# Nanobody mutations at the surface of adenosylcobinamide kinase

A tryptophan on one of the target's strands is the landmark of this site, and the starting nanobody surrounds it with residues from its framework and all three CDR loops. The target is adenosylcobinamide kinase/adenosylcobinamide-phosphate guanylyltransferase from Bacillales.

Target sequence: MHIFFGGAHNGKREYVKRLLGEKEAEWIEAGGLEKLPHPRRGTVVLAGMESYLSKNHSVEEEAVSDVMRFVDAADRDSLVLIITDIGRGIVPVDAHERWLRDTCGRLNQRLFKKAGRITRIWYGLAEEIR

Starting nanobody: ELQLVESGGGLVQAGGSLTVSCAASGFVNSISAFGWSRQAPGKERELVAAIFRSGTIRYADTVKGRFTISRDNAKNTLYLQMNSLKPEDTAMYYCAALVMYRELGAFHDDEYWGQGTQVTVSG

Folding the sequences together gives this model.
């Protein structure tokens, strides 16, 4: 599993598209979905988990289990996750936004433990940190 | 609490050289990435060079071979040596940093920016 991590609008999707080139991949933009699909065999790219969790969950355990079920069903060696760091800056005043920040943080900690590779993206510039 | 202060901007003729510097104070030990961006009027910010905590150095394609980023760890100062300057390099140059921290089972990068220093390339 390879994670691409960075802030919003840092060019993560564009970087991954360039890296994969013409390789066949299933691109899943989760932010518009009510449920994660069963991942196909081969290369799968999952993005927008933060928006997905915000819309579809209110209990941390269920949110984390939902994403981990998808991750466990995918081909681990070819799974790509695009993760937006939403914990930047001032702690949100809104309770749901604080919940989302905390839930994504705990999810990301589990995902980072499972990842074989982690690449940080900062405005199109990349650092491999694992 | 991280503060970034740029200096060294100015007017330079095309083909010339200029060095800009950025002094960092505050959470300097937690800087996980340190870099330079630029923004010309009516354009988006472009990160042109970075040094990551790992020691990895990256450049945007538009400046490779002309710009050199370096860091003085003793002074917590970041430098950008700009050579073979072109009119297209005219922009406000901003020092930028990522600070990694942990909060209740999460890892986050806070982004910090300086006020910028103007670089104008004539000709």

All structures and outcomes here come from computation, with nothing measured in the laboratory. Numbering runs sequentially along each chain, without an antibody scheme, making that tryptophan W122. Mutations are always in the binder, and the residues they touch belong to the target. Each candidate is made from the running best, initially the starting nanobody.

1. Q: Binder F34 and A97 graze target W122, while E111 hydrogen-bonds to W122 and Y123. What does F34→L/A97→L/E111→Y do? A: Predicted affinity falls sharply, and no reliable binding pose emerges. Losing the glutamate's hydrogen bonds or adding bulk near W122 could be responsible.

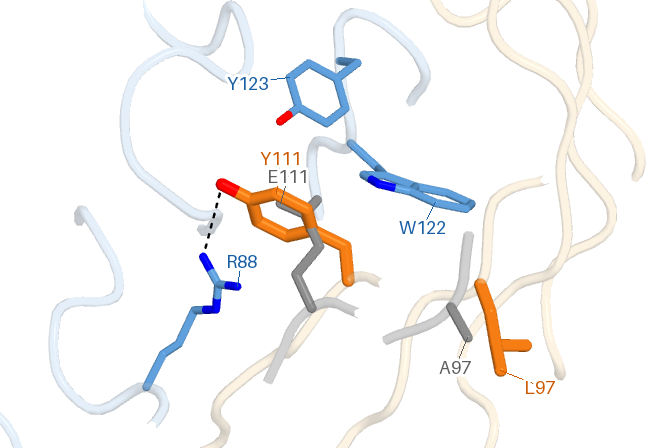
E111→Y and A97→L near target R88, W122 and Y123, with old side chains gray, new ones orange and target residues blue. Only one of the repeated predictions is pictured each time, with dashes for its possible hydrogen bonds; the text goes by what most predictions agree on, which may be fewer bonds.

2. Q: Binder F52 lies against target R120, W122 and L125 through E127, Y101 hydrogen-bonds to the G87 backbone, and A106 touches G105. How does F52→Y/Y101→F/A106→S fare? A: It ranks far worse and cannot be placed with confidence. Each mutation only adds or removes a hydroxyl, which suggests that polarity matters in at least one of these places.

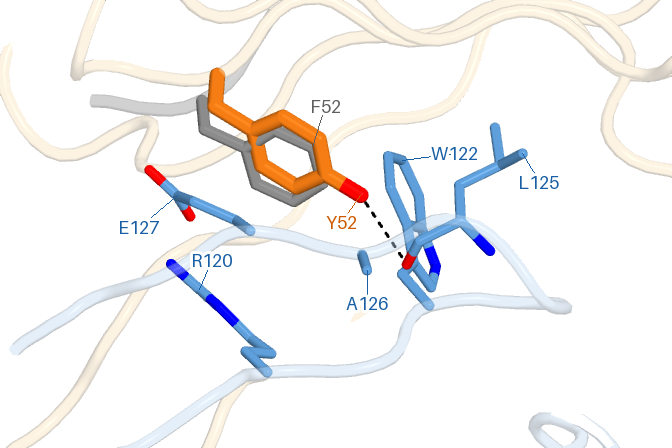
F52→Y beside target R120, W122, L125, A126 and E127.

3. Q: Binder D109 forms a salt bridge with target R120 but sits near the acidic D85. What if it changes along with two aromatic neighbors of target W122, in F34→M/F52→L/D109→V? A: The candidate is expected to be a weaker binder. Its pose is uncertain, so the cost of losing the rings or the salt bridge remains conjecture.

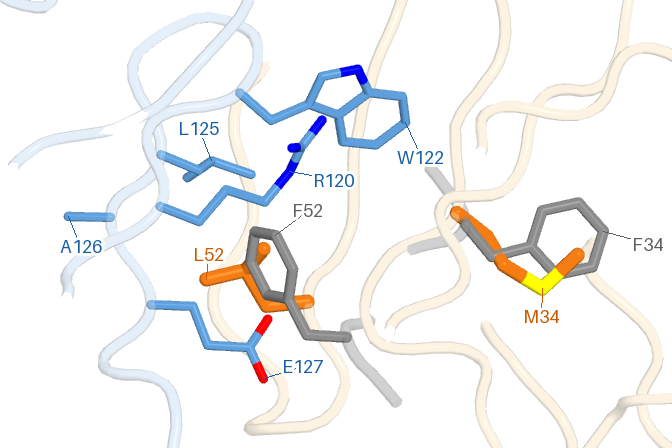
F52→L and F34→M with target R120, W122 and L125 through E127.

4. Q: Binder S54 hydrogen-bonds to target E127, A96 rests on W122, and L104 brushes R106. What follows from S54→I/A96→K/L104→I? A: The change is computed to be highly unfavorable, leaving no dependable pose. A long, charged lysine may fit poorly where a methyl group meets the tryptophan.

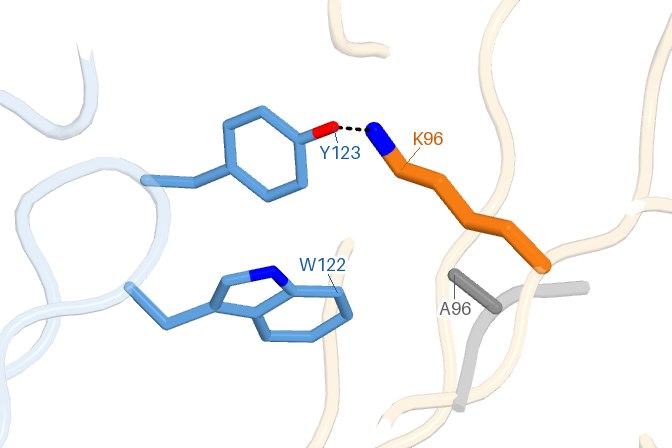
A96→K next to target W122 and Y123.

5. Q: Binder E103 and D109 form salt bridges with target R101 and R120, respectively, and E111 bonds to W122 and Y123. How does E103→I/D109→T/E111→D rank? A: It ranks worse, with its placement unresolved. The combination may give up polar contacts without gaining anything in exchange.

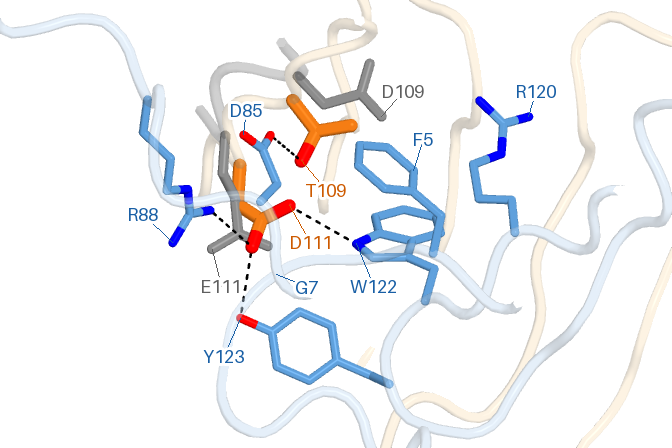
D109→T and E111→D among target D85, R88, R120, W122 and Y123.

6. Q: Binder F52, L98 and E111 all contact target W122. What is the effect of F52→L/L98→A/E111→D? A: Predicted affinity falls steeply, and no trustworthy pose is found. Shrinking all three side chains together may leave the tryptophan poorly enclosed in this background.

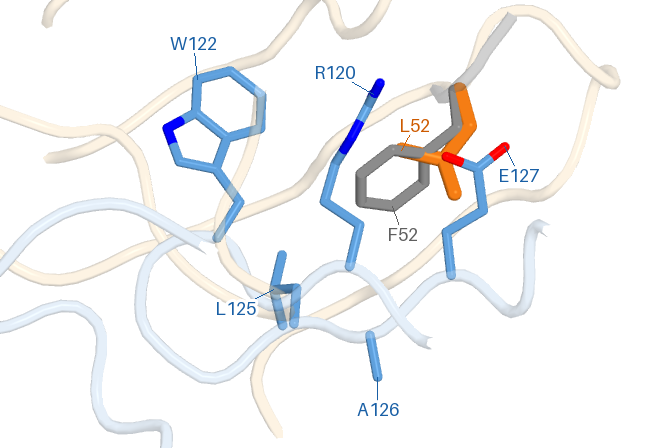
F52→L near target R120, W122 and L125 through E127, with the variant laid onto the earlier design's pose.

7. Q: Binder D110 hydrogen-bonds to the backbone of target G89, while F52 and L98 flank W122. What comes of F52→L/L98→F/D110→E? A: A weaker binder is expected. The pose shifts: F98 meets target R120 and W122, L52 keeps only L125, and E110 has no steady partner. Binder S32 and S54 also lose hydrogen bonds, and the contacts gained elsewhere apparently fail to compensate.

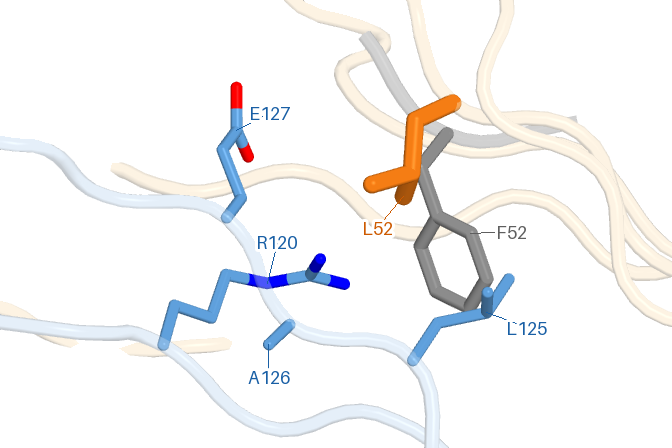
F52→L near target R120 and L125 through E127, with the old binder laid onto the new pose.

8. Q: Binder F107 only skims target F5 and D85, D109 lies by D85 and R120, and F52 covers W122 and its neighbors. What does F52→L/F107→Y/D109→T do? A: Predicted affinity rises, and this becomes the running best. Y107 settles against target F5, F112, I118 and I129, while T109 hydrogen-bonds to D85 and leans on R120. L52 makes only light contact. Filling a hydrophobic patch and relieving charge repulsion are plausible reasons. F52→L and D109→T also occur in earlier losing candidates, which points toward the tyrosine or the combination without isolating either.

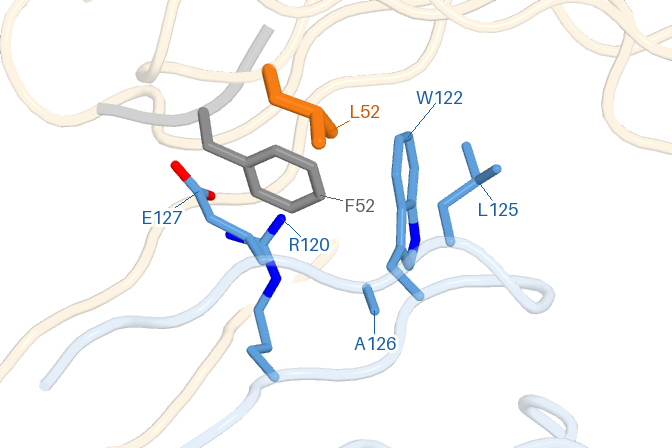
F52→L alongside target R120, W122, L125, A126 and E127.

9. Q: Binder R58 now rests on target L125, E103 grazes Q109, and L104 lies against Q109. How does R58→Y/E103→I/L104→G compare? A: It ranks better, and all three mutations are carried forward. Y58 keeps the L125 contact, I103 touches target R88 and bonds through its backbone to Q109, and G104 hardly reaches Q109. An aromatic ring may suit the target's leucine, and glycine may let the loop settle more easily.

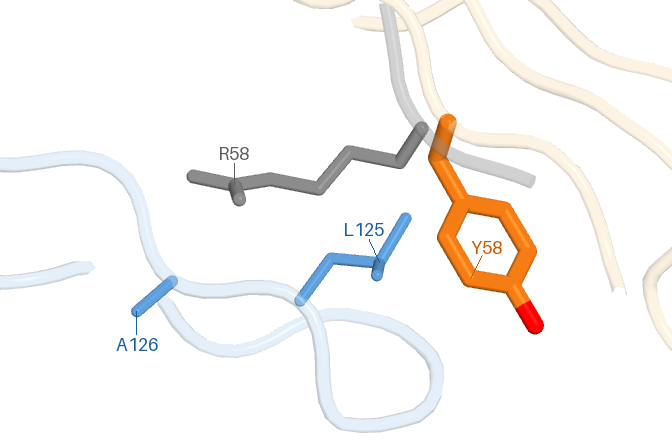
R58→Y beside target L125 and A126.

10. Q: Binder S54 hydrogen-bonds to target E127, T56 has no steady partner, and L98 touches R120 and W122. What happens with S54→R/T56→R/L98→A? A: The set is computed to be favorable and becomes the running best. R54 has no lasting contact, R56 bonds to the target's A126 backbone, and A98 retains W122. Binder L47, A50 and L52 now close against W122, although E111 loses its bonds to W122 and Y123. The smaller alanine may let the tryptophan sit more snugly.

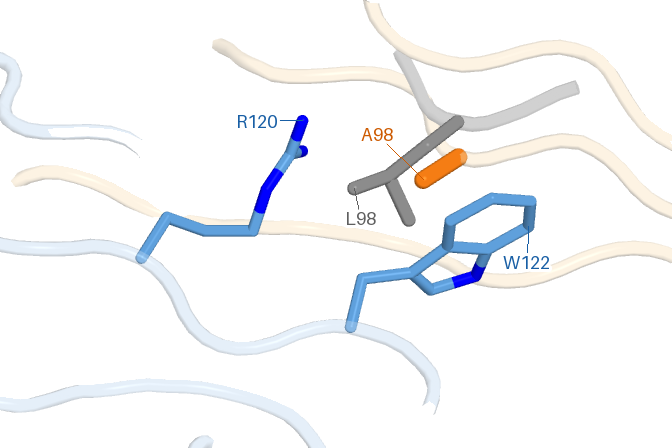
L98→A with target R120 and W122.

11. Q: Binder A98 touches target W122, I103 now only brushes R88 and Q109, and T109 contacts F5, G6, D85 and R120. Where does A98→L/I103→V/T109→V rank? A: It ranks worse. V109 preserves the threonine's contacts, V103 makes a backbone bond to target Q109, and L98 regains R120, but binder L47 and A50 lose W122. The larger leucine may hold the tryptophan away from them.

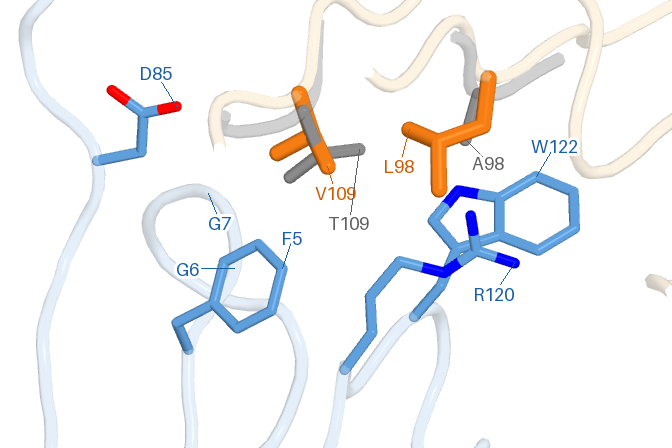
T109→V and A98→L among target F5, G6, D85, R120 and W122.

12. Q: Binder S32 hydrogen-bonds to target R120, G105 skims F112, and Y107 occupies the hydrophobic patch. What does S32→Q/G105→A/Y107→L bring? A: Predicted affinity falls. Q32 loses the hydrogen bond, A105 meets target Q109 and K113, and binder A106 loses F112. L107 reaches the same residues as tyrosine but may fill the patch less fully, adding to those losses.

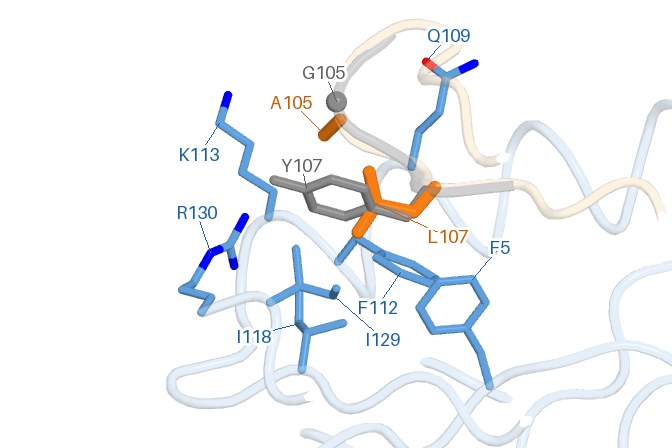
Y107→L and G105→A near target F5, Q109, F112, K113, I118 and I129.

13. Q: Binder S32 bonds to target R120, G104 grazes Q109 and K113, and E111 now bonds to N10 while touching W122. How does S32→F/G104→D/E111→K fare? A: It is expected to be a much weaker binder, and its pose is unreliable. Charge reversal, extra bulk and a less flexible loop are all possible causes.

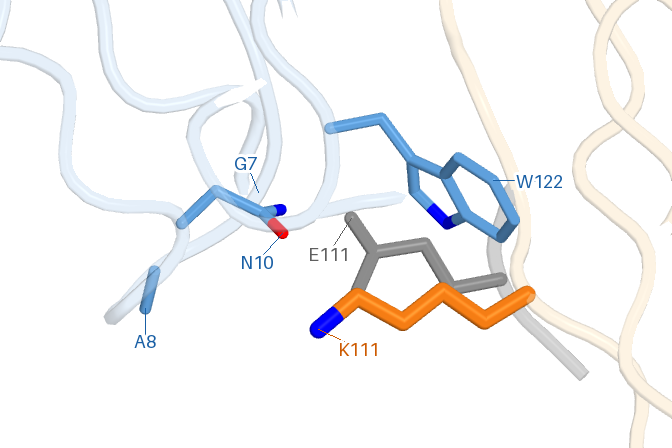
E111→K beside target G7, A8, N10 and W122.

14. Q: Binder Y58 lies on target L125, A96 meets W122 and Y123, and A97 brushes W122. What results from Y58→A/A96→W/A97→I? A: The computed effect is strongly unfavorable. A58 still touches L125, but W96 keeps only Y123, I97 has no steady contact, and binder L47 and A50 lose W122. Bulk at position 96 probably displaces the target's tryptophan, consistent with the lysine in candidate 4.

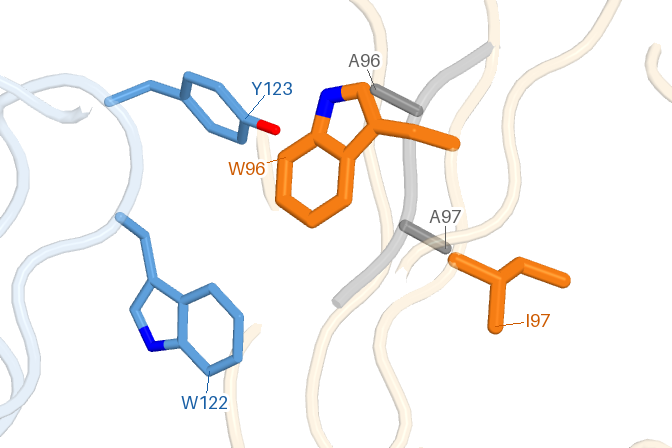
A96→W and A97→I next to target W122 and Y123.

15. Q: Binder M100 contacts target R120 and I129, I103 skims R88 and Q109, and E111 meets N10 and W122. What does M100→L/I103→V/E111→D change? A: Predicted affinity stays about level, and the running best is retained. L100 touches target F5 and I129, V103 grazes Q109, and D111 keeps the N10 bond. These conservative replacements seem to preserve enough of the original chemistry.

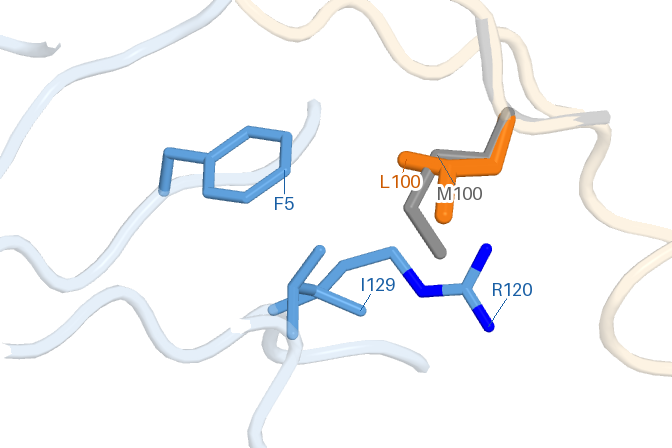
M100→L with target F5, R120 and I129.

16. Q: Binder F34 grazes target W122, A98 rests on it, and E111 touches it while bonding to N10. How does F34→M/A98→L/E111→D compare? A: This candidate ranks worse. M34 remains peripheral, D111 bonds to W122 instead of N10, and L98 adds R120. As in candidate 11, binder L47 and A50 lose W122, strengthening the suspicion that leucine at 98 hinders this arrangement.

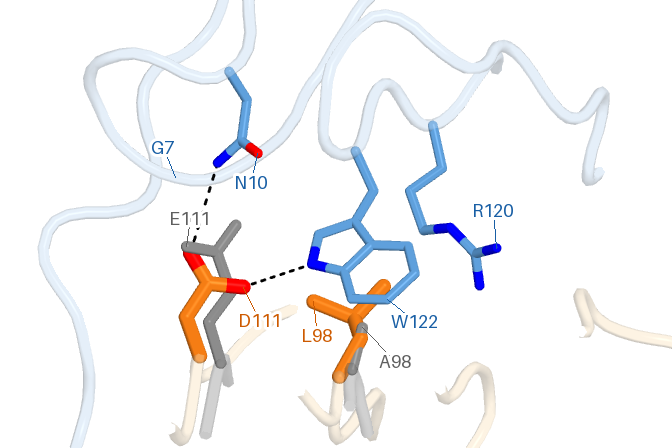
E111→D and A98→L near target G7, N10, R120 and W122.

17. Q: Binder L52 lies against target W122, L125 and E127, G104 brushes Q109 and K113, and Y107 sits in the hydrophobic patch. What follows from L52→I/G104→T/Y107→L? A: Predicted affinity falls a long way. T104 gains a bond to Q109 and L107 stays in the patch, but I52 loses W122 and binder R56 loses its A126 bond. Isoleucine's branching near the backbone may fit poorly, and the missing ring at 107 may contribute.

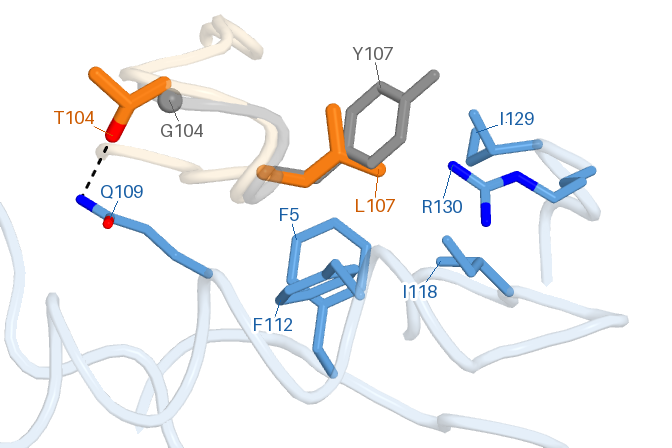
Y107→L and G104→T among target F5, Q109, F112, I118 and I129.

The best design overall is candidate 10, which ranks far better than the start and has a confidently predicted interface. It carries F52→L/S54→R/T56→R/R58→Y/L98→A/E103→I/L104→G/F107→Y/D109→T.

Final sequence: ELQLVESGGGLVQAGGSLTVSCAASGFVNSISAFGWSRQAPGKERELVAAILRRGRIYYADTVKGRFTISRDNAKNTLYLQMNSLKPEDTAMYYCAAAVMYRIGGAYHTDEYWGQGTQVTVSG

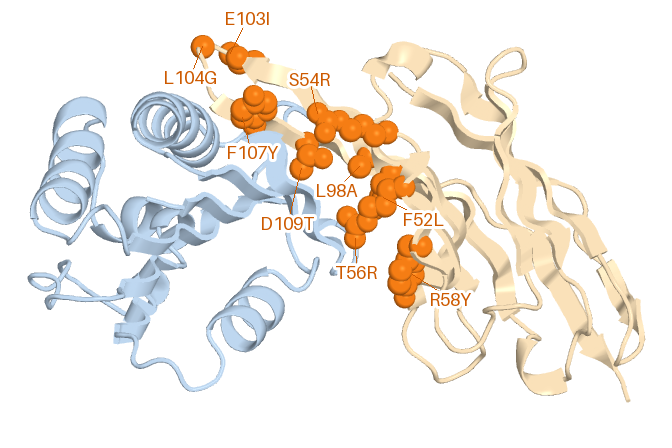
The final complex, with the target pale blue, the binder pale orange and side chains that differ from the start as orange spheres.

The predictions favor a close nonpolar enclosure for target W122, built from small alanines at binder positions 33, 50, 96 and 98 and leucines at 47 and 52, with Y58 covering target L125 nearby. They also favor tyrosine at binder 107 against target F5, F112, I118 and I129, a neutral threonine at 109 beside target D85, and a flexible glycine at 104. Binder S32, R56, H108 and an acidic residue at 111 supply hydrogen bonds, while positions 100 and 103 appear to tolerate similar hydrophobic side chains.

In this arrangement, the predictions argue against bulk at binder 32, 96 or 98, isoleucine at 52, leucine at 107 and lysine at 111. Because every candidate combines mutations, each of these preferences is an inference, and each may depend on the surrounding residues.